A tryptophan on one of the target's strands is the landmark of this binding site, which mixes hydrophobic side chains with acidic ones. The target is an HPr-rel-A system PqqD family peptide chaperone from Oxalobacteraceae, and the binder is a nanobody.

Target sequence: MKWRAIAGGSSMRNWGDEYVVYNPLSGDSHLLGLAGGQILLKLQQAPLDSKALMEQLATDWQFDSEQDAIAQIDALLTDLGALALIERA

Starting nanobody: EVQLVESGGGLVQPGGSLRLSCAASGRISSSGAVAWYRQAPGKGRELVAGISGSGSKFYADSVKGRFTISRDNAKNTLYLQMNSLRPEDTAVYYCVAAREDTDRLPWDLLLSDLYWGQGTLVTVSS

Predicted complex (target, then binder):
């Protein structure tokens, strides 16, 4: 199942691995970690599913289990959707 | 209601080793994610290594093979064994823990949902 960023996107800035995200539709600001921030940036470029996201993130990070990483990315996508930062594509 | 206190930092020569500890003074769920962040002077905090609530570990590529994260739930303590230290590892190291039980990998936590320690300075220099 693919996800995409909300229409018009969110404003994002980072300092190290901490991301500040402003949602112009809701007026909310969010402080995201490394994965949430990088996932949101990637979804602003193209809709992706959790496997594609995991493969792109694995270039910079090492995981014990690829299957666990994909499952954790799915959970994070659900959370980002609940924050109205992304939607089903 | 949870305080995290790091220890074990100090001055060490390149190639040396240090072991960082993080003691918790309140209830931290054994199923909660934990991690180490570091902040070098003039830079933002970066995630170094973490343990998910399910026990899966991950590491930044820059420390893979040199650092080992572990936790002892009976002692409410998180550790970072740092070997083959390099000058670029110089930073204040922070322990973090999830406020709630989660199976999430530490790199995907919303930062507002973390307890943070005060930090311990590691300096790698000749």
């Amino acid at each position: 199942m693919k996800w995409r960023a909300i229409a018009g996107g969110s404003s994002m800035r980072n300092w190290g691995d901490e991301y500040v995200v402003y949602n112009p539709l809701s007026g909310d600001s969010h402080l995201l970690g490394l994965a949430g921030g990088q996932i949101l940036l990637k979804l602003q470029q193209a809709p992706l599913d959790s496997k594609a996201l995991m493969e792109q993130l694995a270039t910079d990070w090492q995981f014990d289990s690829e299957q666990d990483a994909i499952a954790q990315i799915d959970a994070l996508l659900t959370d980002l959707g609940a924050l109205a930062l992304i939607e089903r594509a | 209601e949870v305080q995290l206190v790091e220890s074990g930092g100090g001055l060490v020569q390149p190639g040396g080793s240090l072991r960082l500890s993080c003691a918790a003074s309140g209830r931290i769920s054994s199923s909660g994610a934990v991690a180490w962040y570091r902040q070098a002077p003039g830079k933002g905090r970066e995630l170094v290594a973490g343990i998910s609530g399910s026990g899966s570990k991950f590491y930044a590529d820059s420390v893979k093979g040199r650092f080992t994260i572990s936790r002892d739930n009976a002692k409410n303590t998180l550790y970072l064994q740092m070997n083959s230290l390099r000058p670029e590892d110089t930073a204040v190291y922070y322990c973090v823990a999830a406020r709630e039980d989660t199976d999430r990998l530490p790199w995907d936590l919303l930062l507002s949902d973390l307890y943070w320690g005060q930090g311990t300075l590691v300096t790698v220099s000749s």

All structures and binding outcomes here are computed rather than measured. Numbering runs sequentially along each chain, without an antibody scheme.

At the start, the nanobody's CDR2 loop and nearby framework lie along target residues D60 to D64, including that tryptophan, W61. CDR3 covers the target's L31 to A35 and the helix bearing Q72 and D79. Each variant mutates the current lead, the best nanobody so far, and is compared with it.

How does L to W at position 111 alter the interaction with the target?

Prediction: The interaction is essentially unaltered, so leucine stays. This CDR3 leucine rests against target E18 and L31 to G33, whereas tryptophan lies against D17 and hydrogen bonds to E18 through its backbone. Binder L110 gains packing, but binder R45 and L47 lose their bonds to this acidic pair, so the changes may cancel.

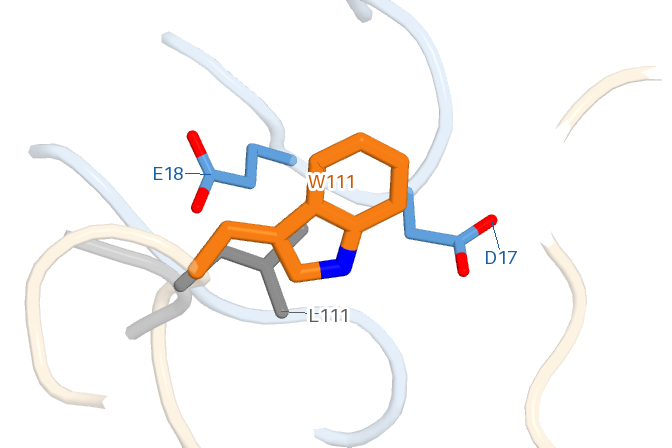
L to W at position 111 by target D17 and E18, with the old binder overlaid on the new pose, the old side chain gray, the new one orange and target residues blue. In every panel, a dashed line is a polar contact in that particular model; the text follows the consensus of the predictions, so the two can differ.

Does D to N at position 103 damage binding?

Prediction: It does; binding suffers. The CDR3 aspartate uses its backbone to hydrogen bond with target Q72, and the asparagine variant cannot be placed reliably. Since asparagine has the same backbone and a similar size, the lost charge may be responsible.

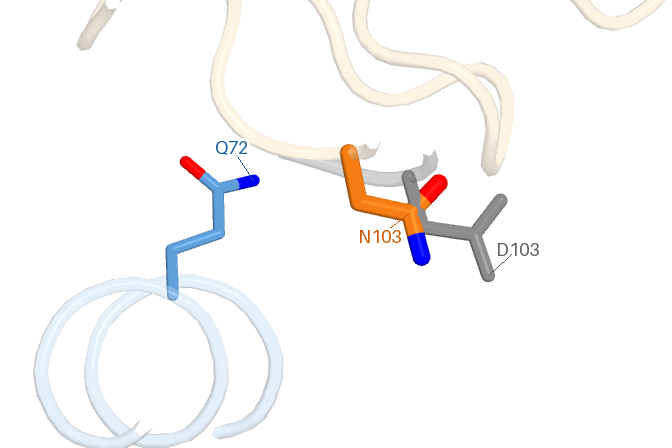
D to N at position 103, beside target Q72.

Does L to K at position 105 improve binding?

Prediction: No, it makes binding worse. Leucine, also in CDR3, leans on target Q72 and bonds to it through the backbone. With lysine the pose is uncertain, perhaps because a charged group fits poorly where a nonpolar one packs.

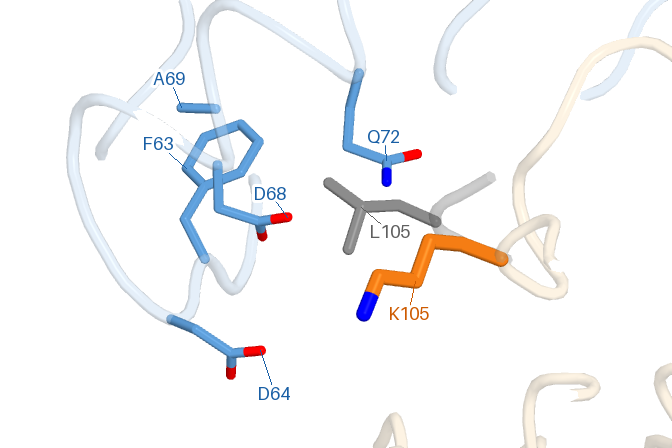
L to K at position 105, among target F63, D68 and Q72.

What does K to N at position 57 do to the interaction?

Prediction: The interaction is diminished. This CDR2 lysine holds target D64 through backbone hydrogen bonds, and no dependable complex emerges with asparagine. Either residue could supply those bonds, so the contacts leave the loss unexplained.

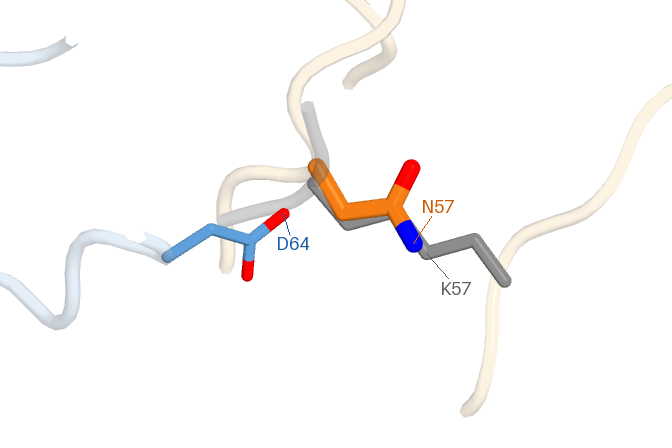
K to N at position 57, next to target D64.

Does L to T at position 109 harm binding?

Prediction: It doesn't; binding is stable. The CDR3 leucine only grazes target L32 and G33. Threonine forms a backbone hydrogen bond with G33, but this brings no clear advantage and the mutation is not kept.

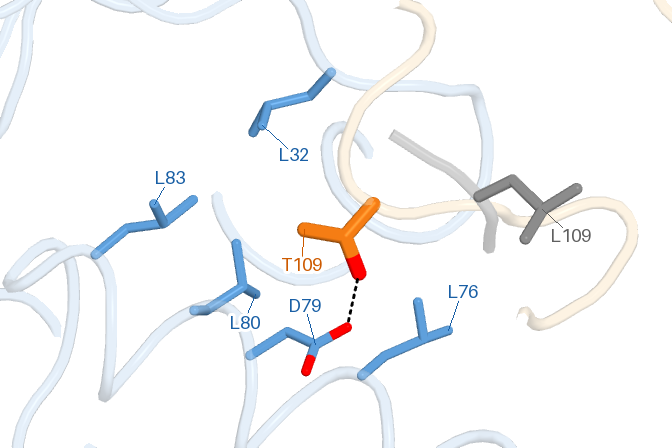
L to T at position 109, with target L32, L76 and D79.

Does S to Y at position 56 strengthen binding?

Prediction: No, it weakens binding. The small CDR2 serine hydrogen bonds to target D68, while the tyrosine variant has no trustworthy pose. Tyrosine also carries a hydroxyl, but its ring probably holds it too far out to substitute.

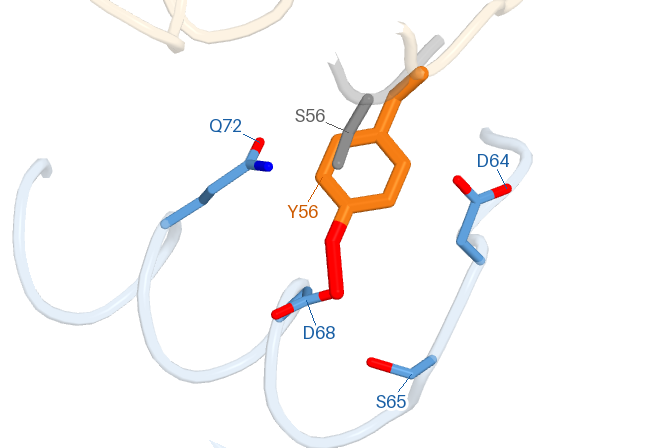
S to Y at position 56, near target D64, D68 and Q72.

How does L to A at position 110 affect the interaction?

Prediction: The interaction is greatly diminished. This CDR3 leucine merely brushes target L31, yet trimming it leaves no convincing complex. So light a contact does not explain the loss; leucine may also support the loop's shape.

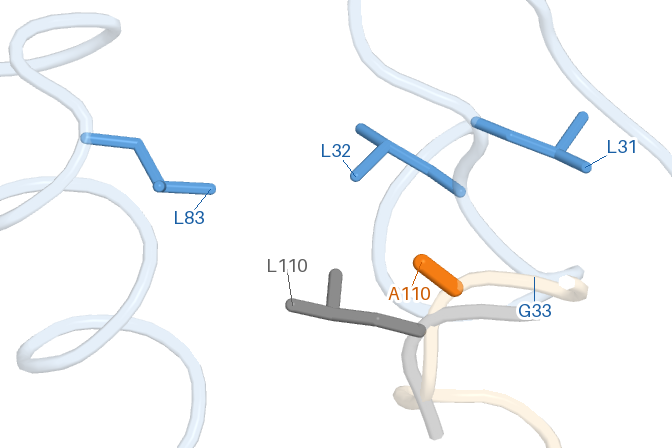
L to A at position 110, with the variant overlaid on the earlier pose by target L31, L32 and G33.

Does L to D at position 109 damage binding?

Prediction: It does; binding suffers badly. Leucine's light touch on target L32 and G33 gives way to an unresolved pose. Because polar threonine is tolerated here, the likely trouble is aspartate's negative charge, at a site already rich in acids.

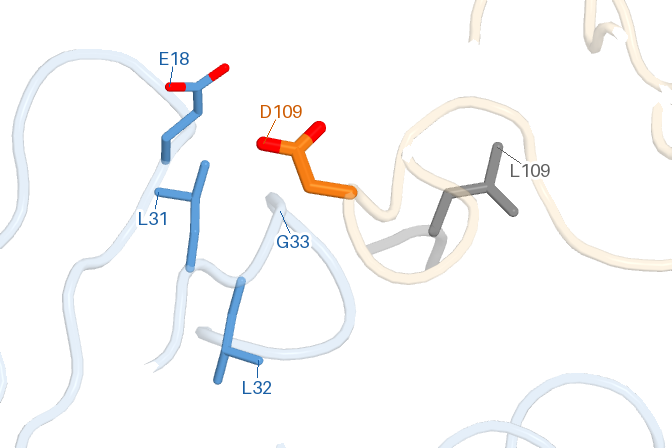
L to D at position 109, near target E18, L31, L32 and G33.

Does L to I at position 109 improve binding?

Prediction: No, it's roughly neutral. Isoleucine skims target G33 much as leucine does, consistent with a peripheral position that accepts several uncharged side chains. The starting nanobody remains the current lead.

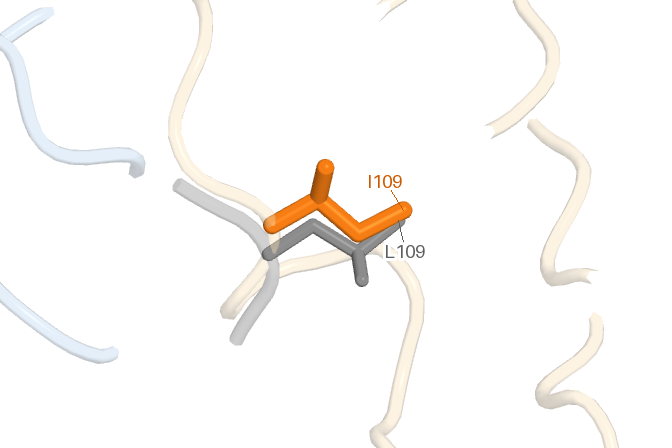
L to I at position 109, with no target residue near enough to draw.

How does Y to S at position 59 alter the interaction?

Prediction: The interaction is enhanced, and this variant becomes the current lead. Both residues pair backbone to backbone with target Q62, and binder K57 now also packs against target D64. Removing the ring may let CDR2 settle more closely along the strand.

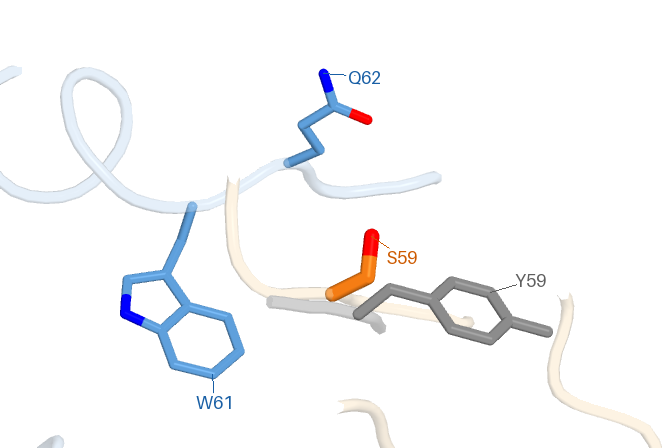
Y to S at position 59, beside target W61 and Q62.

Does L to H at position 111 hurt binding?

Prediction: It doesn't; binding improves, and H111 joins S59 in the current lead. Histidine gives up leucine's contacts with target L31 to G33, instead packing against D17 and E18 and hydrogen bonding to both, the latter through its backbone. Binder L110 gains contact with target E18, while binder L47 loses target D17 and L34. The side-chain bond to D17, which tryptophan lacks, may make the difference.

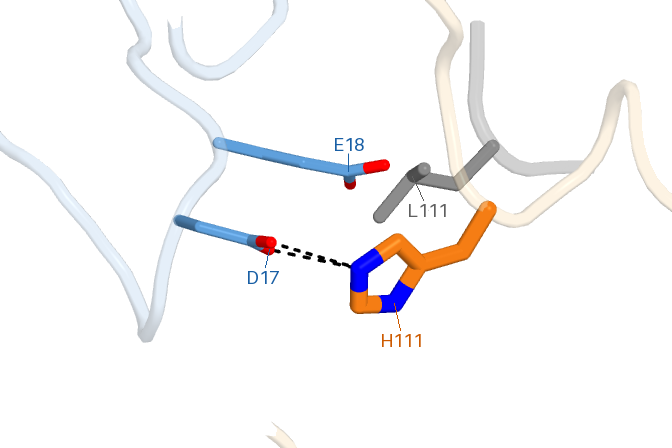
L to H at position 111 by target D17 and E18, with the old binder overlaid on the new pose.

Does D to F at position 108 improve binding?

Prediction: No, it makes binding worse. The CDR3 aspartate sits against target L76, and phenylalanine reaches both L76 and Q72. Extra contact need not help: the ring's bulk or the missing charge may unsettle the loop.

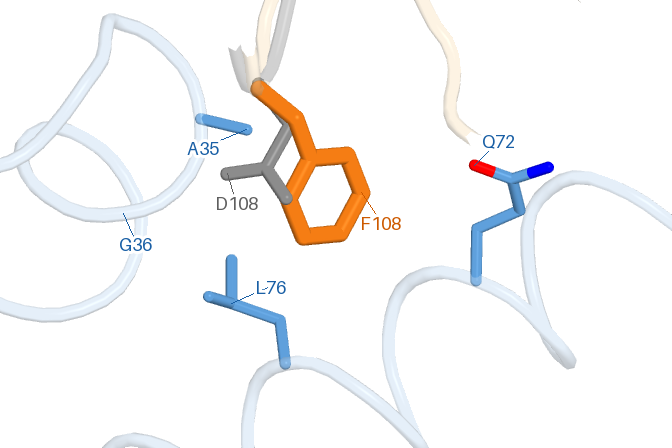
D to F at position 108, among target A35, G36, Q72 and L76.

What does D to L at position 103 do to the interaction?

Prediction: The interaction is sharply diminished. The backbone bond to target Q72 survives, but binder S56 loses its hydrogen bond to target D68. Together with the asparagine result, this suggests that aspartate helps position the binding loops.

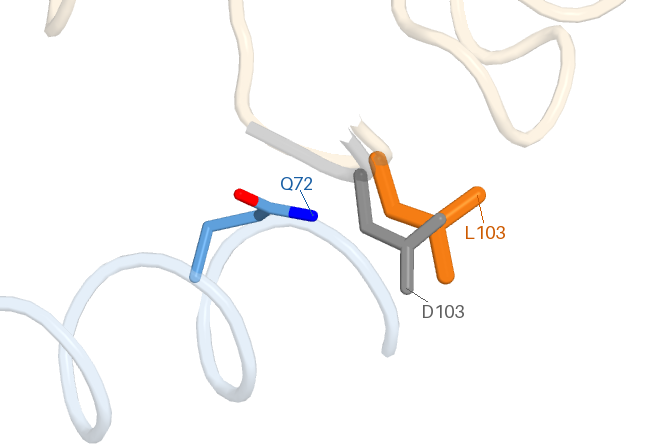
D to L at position 103, beside target Q72.

Does L to A at position 110 damage binding now that the nanobody carries S59 and H111?

Prediction: It does; binding again suffers severely. Leucine now nestles against target E18 and L31, and with alanine the nanobody finds no reliable placement. A methyl group is probably too small to fill that space.

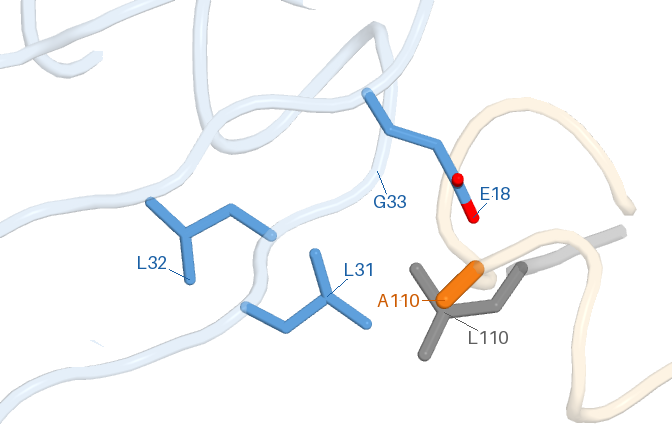
L to A at position 110, near target E18, L31, L32 and G33.

Does L to H at position 110 strengthen binding?

Prediction: No, it makes binding far worse. Where leucine packs against target E18 and L31, histidine touches L31 and L32 and hydrogen bonds to E18 and the L31 backbone. Those bonds may not repay the cost of burying a polar ring.

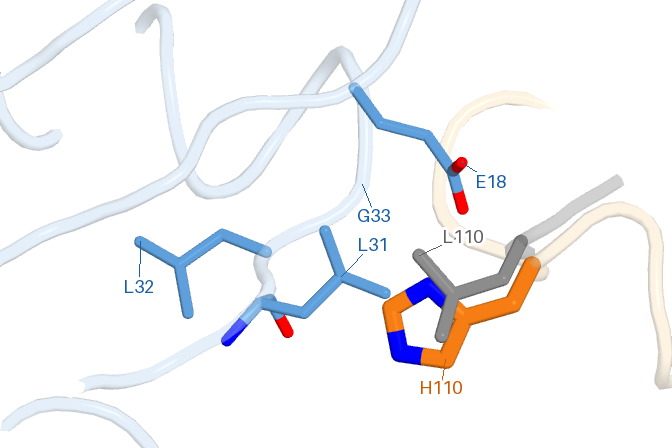
L to H at position 110, with target E18, L31, L32 and G33.

How does F to Q at position 58 change the interaction?

Prediction: The interaction is enhanced, and the mutation is kept. The CDR2 phenylalanine touches target W61 and F63, while glutamine retains only F63. Binder A60 also loses target W61, but binder W107 gains target I73. The slimmer side chain may allow CDR3 to seat better.

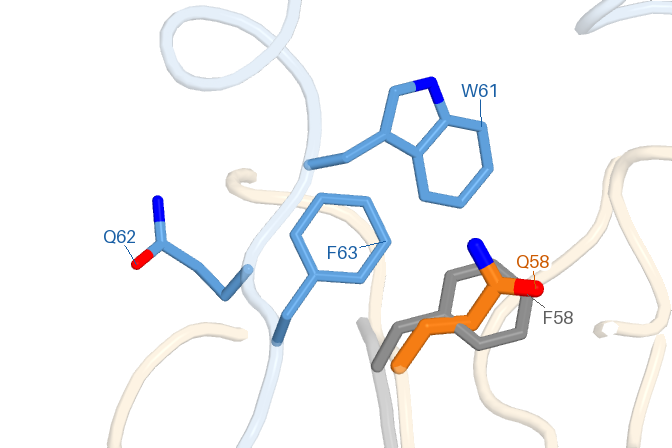
F to Q at position 58, beside target W61, Q62 and F63.

The best design overall combines Y to S at position 59, L to H at position 111 and F to Q at position 58. It is predicted to bind far better than the starting nanobody, with a confidently modelled interface.

Final nanobody: EVQLVESGGGLVQPGGSLRLSCAASGRISSSGAVAWYRQAPGKGRELVAGISGSGSKQSADSVKGRFTISRDNAKNTLYLQMNSLRPEDTAVYYCVAAREDTDRLPWDLLHSDLYWGQGTLVTVSS

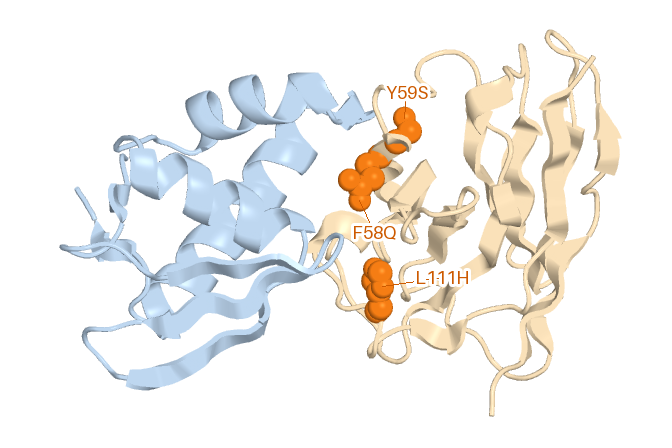
The final complex, with the target pale blue, the binder pale orange and the mutated side chains as orange spheres.

What, then, does this target want? The predictions favor a binder whose backbone at positions 57, 59 and 61 pairs with target D64, Q62 and D60. Along that stretch they prefer lysine at 57, glutamine and serine over the aromatics at 58 and 59, and serine at 56 to bond with target D68.

In CDR3, they favor aspartates at 103 and 108, hydrophobic leucines at 105 and 110, and a hydrogen-bonding histidine at 111 facing target D17 and E18. Binder W107 packs among target A35, L57, W61, F63 and I73, and binder R104 forms a salt bridge with target D79, though neither is tested by mutation.

The predictions argue against bulky rings at binder positions 56 and 108, lysine at 105, a negative charge at 109, removing the charge at 103, and a small or polar replacement at 110.